# Fitting a nanobody to a sensor histidine kinase

The surface this nanobody covers is a stretch of beta strands and neighbouring loops, mixing nonpolar, polar and charged side chains, on a sensor histidine kinase from Nocardioides. All structures and outcomes here are computed predictions, untested by experiment.

Target sequence: MLTTVNADSDRLSRLIAELLDVARIDTGRLSLFPRPADLEVLVQRVVESVRAGTSRPVVLLVSRPLPEAHVDPDKFTQVITNLIENGIRHGEGVVSVSLAALPAEADFSGVLLTVDDEGDGIPEEMRRRVFTKFWKHGERGGSGLGMYIVNGLVRAHGGVLTIDDSPAGGARISIAWPQDDRRQM

Starting nanobody: QVQLQESGGGLVQPGGSLRLSCAASGSTFSDSVFGWYRQDPGKGRELVALILPDGQEYYAGSVKGRFTISRDNAKNTVYLEMSSLKPEDTAVYYCNAFRLGPGFEIKHFWGQGTQVTVSS

Computed backbone of the complex, before any changes:
């Protein structure tokens, strides 16, 4: 009985936090406190935390060396957590998180983060719709706010988010994170 | 680059055991994540087991407690010990290796597969 009440309270608290983030995104009042950060350290902590709550393999792959990225660490953590949980919820098999320096040809210097799953992927015709509020696919959808929040936070950091097919057969979500302050004015 | 060769498949009765082997050759064995996948004809691949470079292991729920993955870095070989086999385990089993390659891509390497058939 007490365990059930605590679990319901935790779920309500997470939903309230998501709704507040959505409201801030919609009104242009999202406050970021970015600083140079070591993304490998932040991602490692998230991966360790997520592993404790799932039997699905979550693997971190890093191509070193990495530059620091200019991110709000709490918001970055929120983005990565949402992406990994989405891969667990909607994919199958391994969830792979990778970090590499952006190539010299990129529009800016920074870090490329990818999250790959091994499920059915995201059909090309659906890729614009996954960022809309309350978008769900099938019975395994959550609140439908996670990808909306991810896109809002990435754009607020001046990053670029794309969706592709994963080499493993599922979805690949890629985010280019700037090394320097590129926030939209 | 990694080349993978599976062996050890065959026909076995329900409740039986098999040991699959995956010999790896080429560059960095110790840095790769290794896995066993299985596939029924006309269906997608299913992850069966995974072993990370640090020895951490993962198993699909359908095989947990019955299958054991291991790696022998000295022999460049990955094993899948299968016990208490069921007809549902019938599939082609593929060895997989992956790592982050040059150019920032996850590179997957696959063997040709070995058939496991569980039938009375």
């Amino acid at each position: 009985m007490l365990t059930t009440v605590n679990a319901d309270s935790d779920r309500l608290s997470r939903l309230i936090a998501e709704l507040l983030d959505v409201a801030r995104i919609d009104t242009g009042r999202l406050s970021l406190f970015p600083r140079p950060a070591d993304l490998e350290v932040l991602v490692q902590r998230v991966v360790e935390s997520v592993r404790a709550g799932t039997s699905r393999p979550v693997v971190l792959l890093v191509s070193r060396p990495l530059p620091e990225a200019h991110v709000d660490p709490d918001k970055f953590t929120q983005v990565i957590t949402n992406l990994i949980e989405n891969g667990i919820r909607h994919g199958e098999g391994v969830v792979s998180v990778s970090l590499a320096a952006l190539p010299a040809e990129a529009d800016f210097s920074g870090v490329l983060l990818t999250v790959d799953d091994e499920g059915d992927g995201i059909p090309e015709e659906m890729r614009r719709r996954v960022f809309t509020k309350f978008w769900k696919h099938g019975e395994r959808g959550g609140s439908g706010l996670g990808m909306y929040i991810v896109n809002g936070l990435v754009r607020a950091h001046g990053g670029v988010l794309t969706i592709d097919d994963s080499p493993a057969g599922g979805a690949r979500i890629s985010i280019a994170w700037p090394q320097d302050d590129r926030r939209q004015m | 680059q990694v080349q993978l060769q599976e062996s050890g498949g065959g026909l076995v009765q329900p409740g039986g055991s098999l040991r699959l082997s995956c010999a790896a050759s080429g560059s960095t064995f110790s840095d790769s994540v290794f896995g066993w996948y299985r596939q029924d004809p006309g269906k997608g691949r299913e992850l069966v087991a995974l072993i990370l470079p640090d020895g951490q292991e993962y198993y699909a729920g359908s095989v947990k407690g019955r299958f054991t993955i291991s790696r022998d870095n000295a022999k460049n070989t990955v094993y899948l010990e299968m016990s208490s086999l069921k007809p549902e385990d019938t599939a082609v089993y593929y060895c997989n290796a992956f790592r982050l390659g040059p150019g920032f891509e996850i590179k997957h390497f696959w063997g040709q597969g070995t058939q496991v058939t569980v039938s009375s």

Numbering runs sequentially along each chain, without an antibody scheme. Each step mutates the incumbent, the best nanobody so far, which stays unless a variant beats it. Residues belong to the nanobody unless marked as the target's.

## Step 1

Problem: Is phenylalanine 104 to tyrosine, in CDR3, predicted to bind better, worse or the same?

Solution: Better, and it becomes the incumbent. The ring still rests on target Ala100 and Pro103 and now reaches target Leu112, perhaps fitting more snugly.

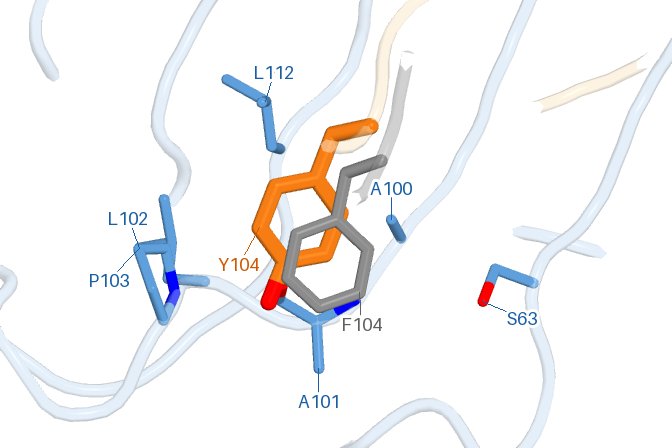
Phenylalanine 104 (gray) to tyrosine (orange), with target residues including Ala100, Pro103 and Leu112 in blue. These views use one predicted model apiece and draw its polar contacts as dashes; the text counts only contacts that most of the models share.

## Step 2

Problem: What affinity change is expected from tyrosine 58 to leucine (CDR2) with leucine 100 to tyrosine (CDR3)?

Solution: A large decrease. In the incumbent, Tyr58 hydrogen-bonds to target Arg51 and lies against target Arg56 and Pro57, while Leu100 nestles among target Leu61, Val62, Ser63 and Ser98. The variant cannot be placed reliably, and either mutation could be responsible.

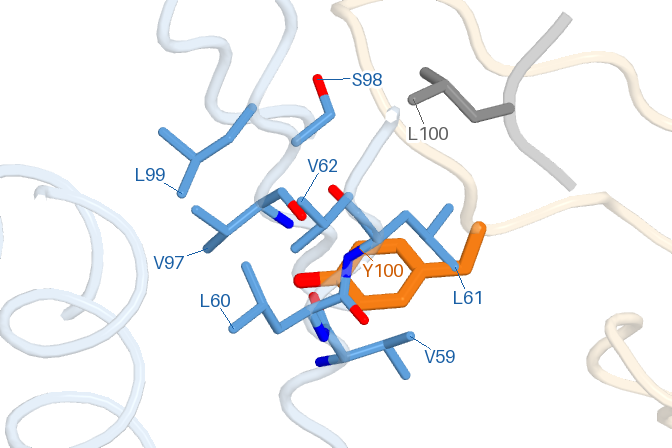
Leucine 100 to tyrosine, overlaid on the earlier pose, near target Leu61, Val62 and Ser98.

## Step 3

Problem: Would tyrosine 58 to glutamine with leucine 100 to alanine loosen the predicted grip?

Solution: Yes, greatly. No convincing binding arrangement emerges. Removing a ring and shortening leucine plausibly sacrifices nonpolar packing, though the effects cannot be separated.

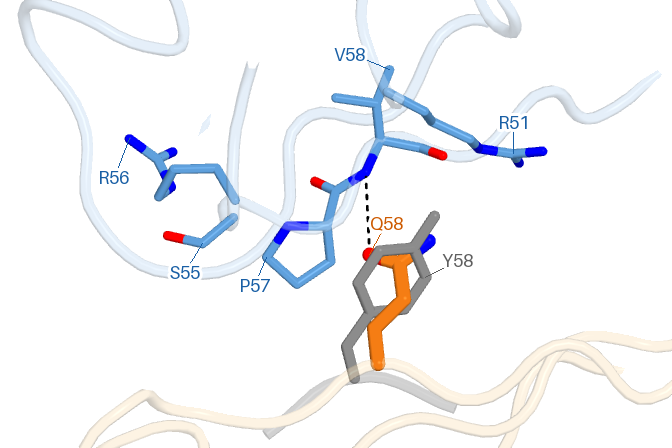
Tyrosine 58 to glutamine, near target Arg51, Arg56 and Pro57.

## Step 4

Problem: In CDR3, do glycine 101 to tyrosine and histidine 108 to tyrosine make modelled binding better, worse or the same?

Solution: Better, and both carry forward. Position 101 makes no lasting contact either way. His108 touches only target Ala168, whereas Tyr108 also covers target Pro167 and hydrogen-bonds to target Asp116. That suggests Tyr108 supplies the gain, without proving it.

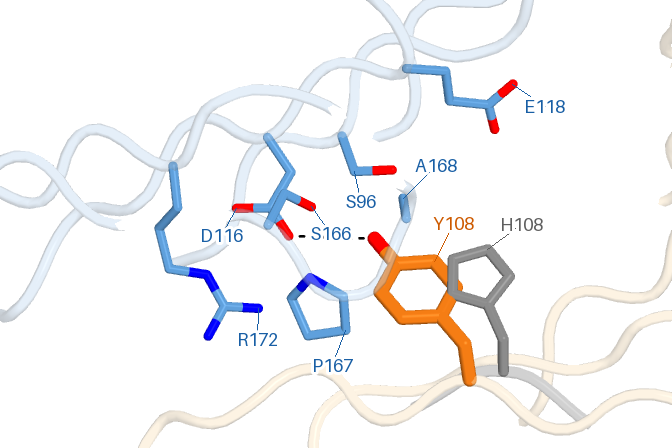
Histidine 108 to tyrosine, beside target Asp116, Pro167 and Ala168.

## Step 5

Problem: How should predicted affinity change with tyrosine 58 to phenylalanine and, in CDR3, glutamate 105 to tyrosine?

Solution: It decreases. Phe58 stays against target Pro57 but lacks the hydroxyl to bond with target Arg51. Position 105 only grazes target Arg172 before and after, yet loses a complementary charge. Either loss may matter.

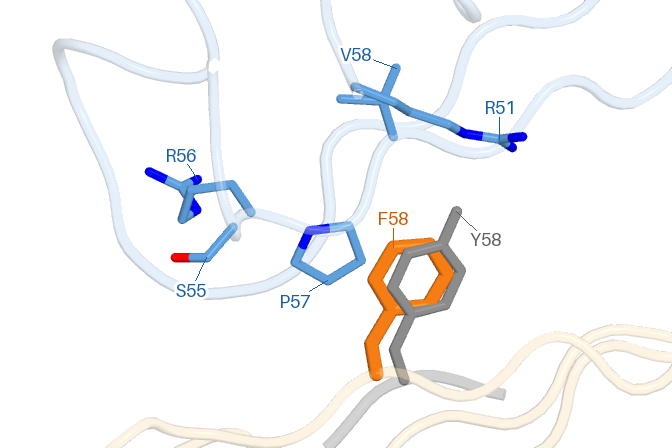
Tyrosine 58 to phenylalanine, near target Arg51 and Pro57.

## Step 6

Problem: Would glutamine 56 to serine (CDR2) with phenylalanine 98 to arginine (CDR3) cost the nanobody grip?

Solution: No, its predicted grip tightens greatly, and both mutations join the incumbent. Position 56 gives up a faint touch on target Arg51. Where Phe98 leans on target Leu61, Arg98 lies along target Val94, hydrogen-bonds to target Ser96 and forms a salt bridge with target Glu118. Elsewhere, Glu105 pairs with target Arg172 and Ile106 meets target Ser96. Arginine's reach and charge probably explain the gain, although Ser56 may contribute.

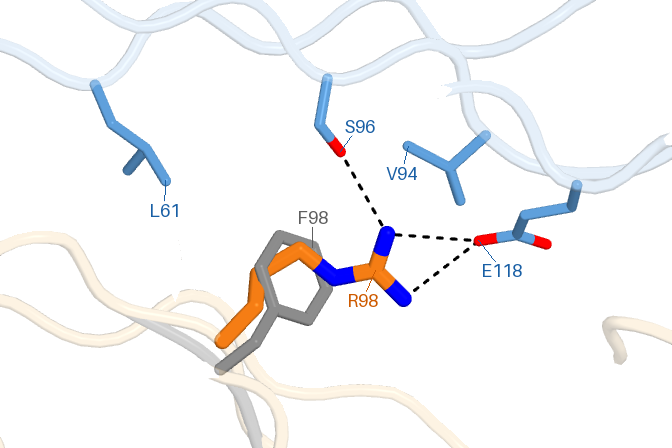
Phenylalanine 98 to arginine, among target Leu61, Val94, Ser96 and Glu118.

## Step 7

Problem: Is aspartate 31 to tryptophan (CDR1) with isoleucine 106 to leucine (CDR3) better, worse or the same for computed binding?

Solution: Worse. Position 31 remains unengaged. Leu106 keeps contact with target Leu61 and the backbone hydrogen bond to target Arg172, but loses target Ser96 and Ser98. Isoleucine's branching may suit this strand better.

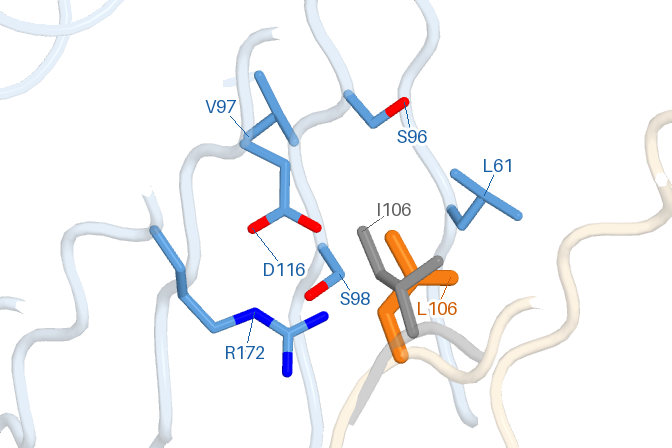
Isoleucine 106 to leucine, near target Leu61, Ser96 and Ser98.

## Step 8

Problem: What is the expected affinity change for tyrosine 58 to tryptophan?

Solution: None to speak of, so Tyr58 stays. Tryptophan retains target Pro57 and trades packing against target Arg56 for a hydrogen bond to target Ser55's backbone, apparently an even exchange.

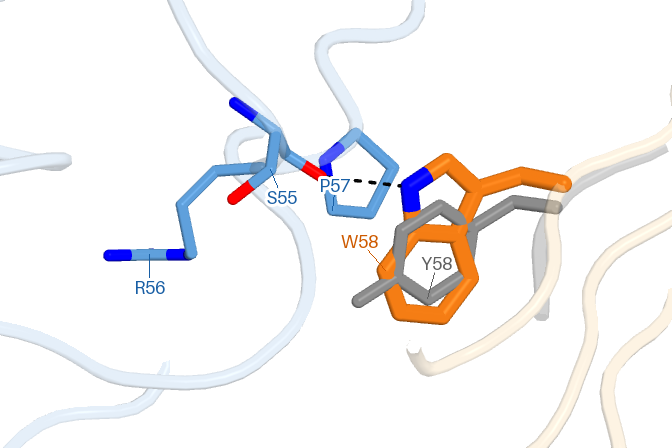
Tyrosine 58 to tryptophan, beside target Ser55, Arg56 and Pro57.

## Step 9

Problem: Would the modelled grip slacken with leucine 100 to tyrosine and tyrosine 108 to glutamate?

Solution: Yes, sharply. Without a dependable structure, explanations are tentative: Tyr100 may crowd leucine's spot by target Leu61, while Glu108 would replace a hydrogen bond to target Asp116 with like-charge repulsion.

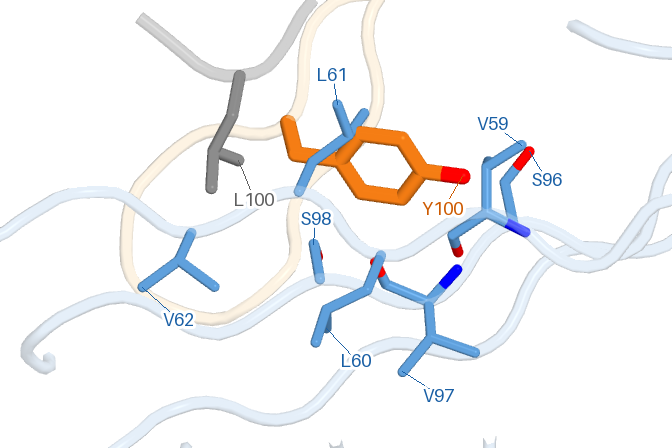
Leucine 100 to tyrosine, superimposed on the earlier pose, near target Leu61 and Ser98.

## Step 10

Problem: Does leucine 100 to glutamate leave predicted binding better, worse or the same?

Solution: Worse. Glu100 still meets target Leu61, Val62 and Ser63 but loses target Ser98, and Tyr104 leaves target Pro103 and Leu112. Partly burying an unpaired charge is a likely cost.

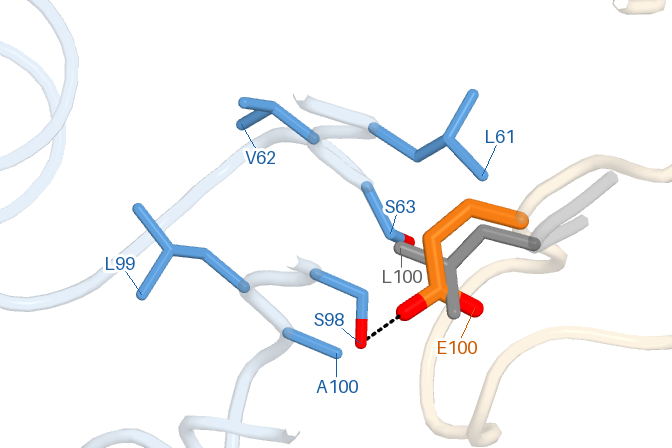
Leucine 100 to glutamate, among target Leu61, Val62, Ser63 and Ser98.

## Step 11

Problem: What happens to expected affinity on changing tyrosine 108 to asparagine?

Solution: It falls steeply, and the complex becomes uncertain. This lone mutation shows that position 108 matters. Asparagine is presumably too short to cover target Pro167 and Ala168 while reaching target Asp116.

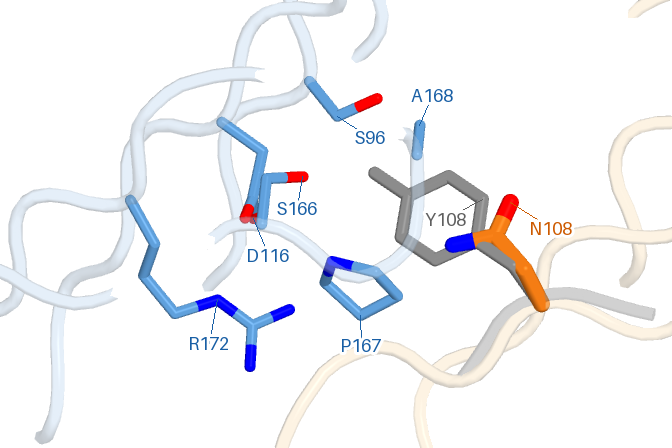
Tyrosine 108 to asparagine, near target Asp116, Pro167 and Ala168.

## Step 12

Problem: Would aspartate 31 to tyrosine with leucine 50 to isoleucine (CDR2) weaken the computed grip?

Solution: No, it stays about the same, and neither is kept. Position 31 again finds no steady partner. Ile50 holds target Val94 but releases target Pro57, suggesting that this particular contact is dispensable.

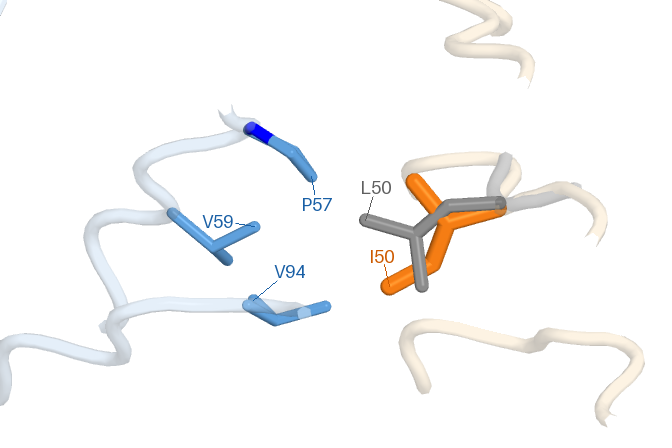
Leucine 50 to isoleucine, beside target Pro57 and Val94.

## Step 13

Problem: Is isoleucine 106 to arginine predicted to bind better, worse or the same?

Solution: Far worse. Arg106 gains a hydrogen bond to target Ser98 and a salt bridge with target Asp116, but brings positive charge close to target Arg172. That target arginine loses its bond to position 106's backbone and its salt bridge with Glu105. Repulsion and disruption seem to outweigh the additions.

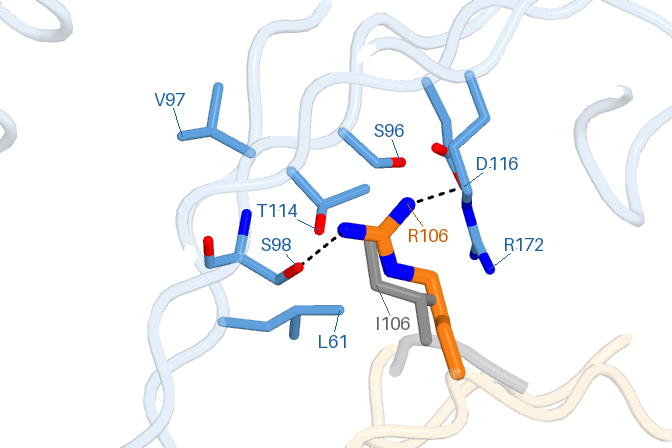
Isoleucine 106 to arginine, near target Ser98, Asp116 and Arg172.

## Step 14

Problem: What affinity shift is expected from arginine 99 to methionine with tyrosine 104 to threonine, both in CDR3?

Solution: Hardly any, so the incumbent stands. Either residue at 99 merely brushes target Leu61. Thr104 loses target Pro103 and only skims target Ala100 and Leu112. Glu105 swaps its salt bridge for packing against target Leu112 and Arg172, possibly compensating for the missing ring.

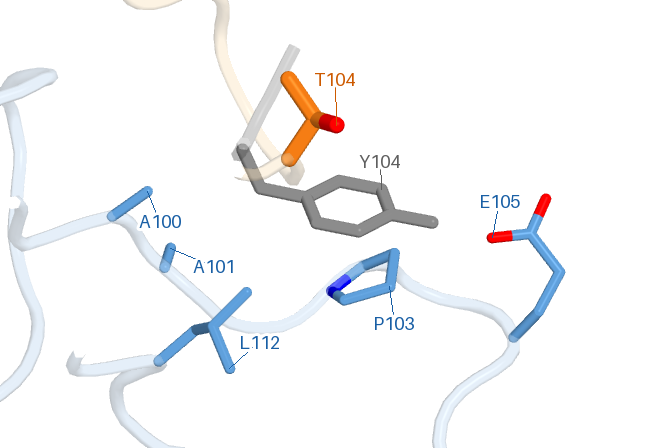
Tyrosine 104 to threonine, near target Ala100, Pro103 and Leu112.

## Step 15

Problem: Would tyrosine 58 to glycine with glycine 103 to serine (CDR3) loosen the predicted hold?

Solution: Yes, severely. Gly58 has no side chain to cover target Arg56 and Pro57. Position 103 makes only glancing contacts before and after, while Tyr104 slips off target Pro103 and Leu112. Losing the ring at 58 is a plausible cause, but is not tested alone.

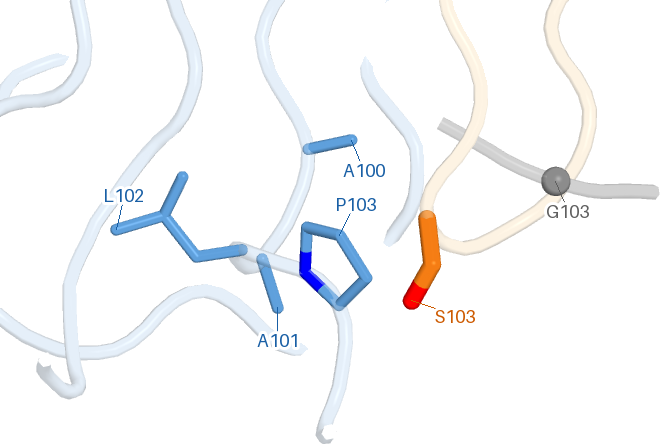
Glycine 103 to serine, beside target Ala100 through Pro103.

## Step 16

Problem: For modelled binding, is leucine 100 to valine better, worse or the same?

Solution: About the same, so Leu100 remains. Valine preserves leucine's contacts, suggesting that a smaller branched hydrocarbon suffices. Tyr104's packing and Glu105's salt bridge lapse, perhaps offset as Val33 meets target Leu61 and Gly103 forms a backbone hydrogen bond with target Ala101.

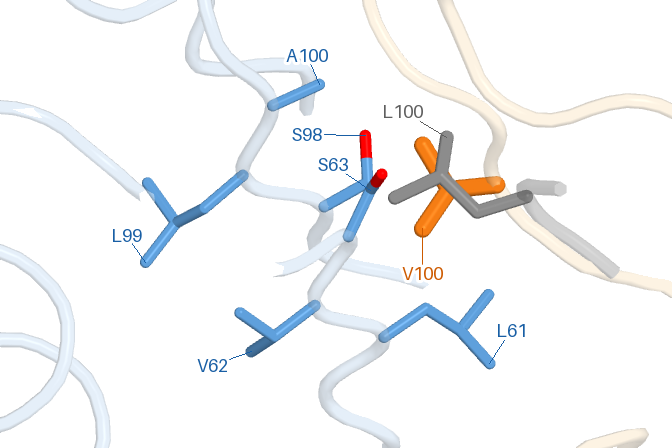
Leucine 100 to valine, among target Leu61, Val62, Ser63 and Ser98.

## Step 17

Problem: What affinity change is predicted for arginine 98 to proline?

Solution: A large decrease, with no trustworthy placement on the target. Proline cannot reproduce arginine's bonds to target Ser96 and Glu118, and may also distort the base of CDR3.

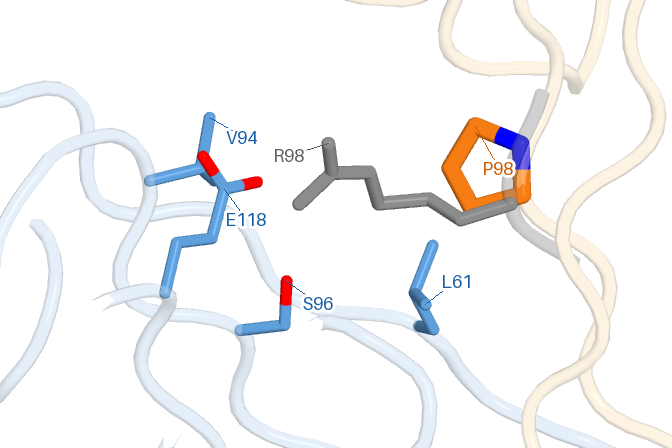
Arginine 98 to proline, near target Val94, Ser96 and Glu118.

## Step 18

Problem: Would tyrosine 104 to leucine with tyrosine 108 to lysine lose grip?

Solution: Yes, the predicted grip loosens greatly, leaving no reliable contacts to inspect. Since position 104 tolerates threonine in step 14, the likelier cause is removing Tyr108's ring from target Pro167 and Ala168.

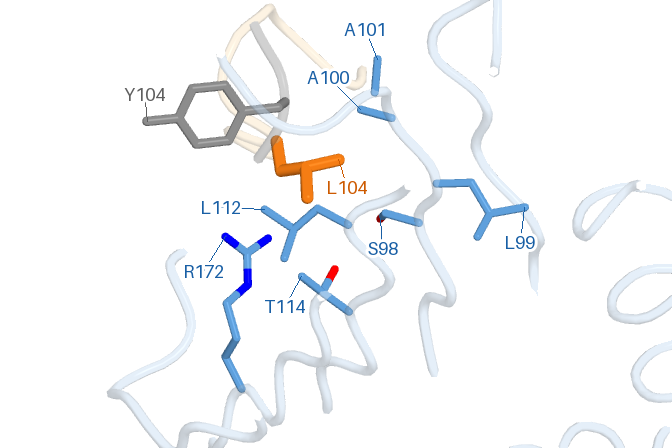
Tyrosine 104 to leucine, near target Ala100 and Leu112.

## What this target wants

The best design comes from step 6 and is predicted to bind far better than the start. It carries Ser56, Arg98, Tyr101, Tyr104 and Tyr108.

Final nanobody: QVQLQESGGGLVQPGGSLRLSCAASGSTFSDSVFGWYRQDPGKGRELVALILPDGSEYYAGSVKGRFTISRDNAKNTVYLEMSSLKPEDTAVYYCNARRLYPGYEIKYFWGQGTQVTVSS

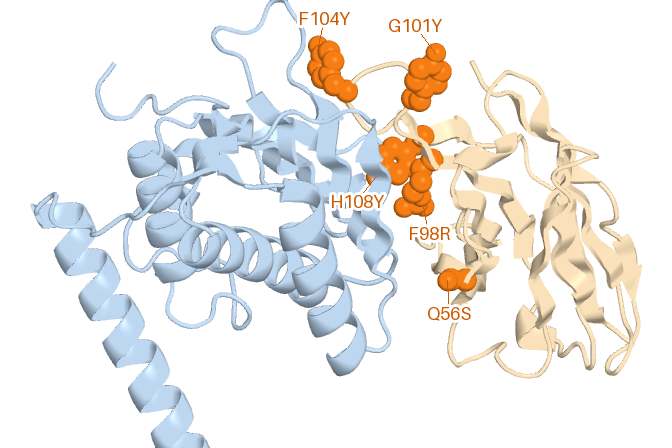
The final complex, with the target pale blue, the nanobody pale orange and its mutated side chains as orange spheres.

The predictions favor a CDR3 that combines compact hydrocarbons with well-placed polar groups. Leucine or valine at 100 and isoleucine at 106 cover the strands around target Leu61 and Ser98. Arg98 pairs with target Glu118, and Tyr108 bonds to target Asp116 while covering target Pro167 and Ala168. Tyrosine improves on phenylalanine at 104, though that position appears more forgiving.

Outside CDR3, they favor tyrosine or tryptophan at 58, against target Pro57. Leu47, Leu50 and Leu52 together cover target Pro57, Val59 and Val94, and Tyr37 hydrogen-bonds to target Glu118, though of these only Leu50 is varied.

The predictions argue against glutamate at 100, arginine at 106, proline at 98 and giving up the tyrosine at 108. Less directly, from paired mutations, they also discourage tyrosine or alanine at 100 and nonaromatic residues at 58.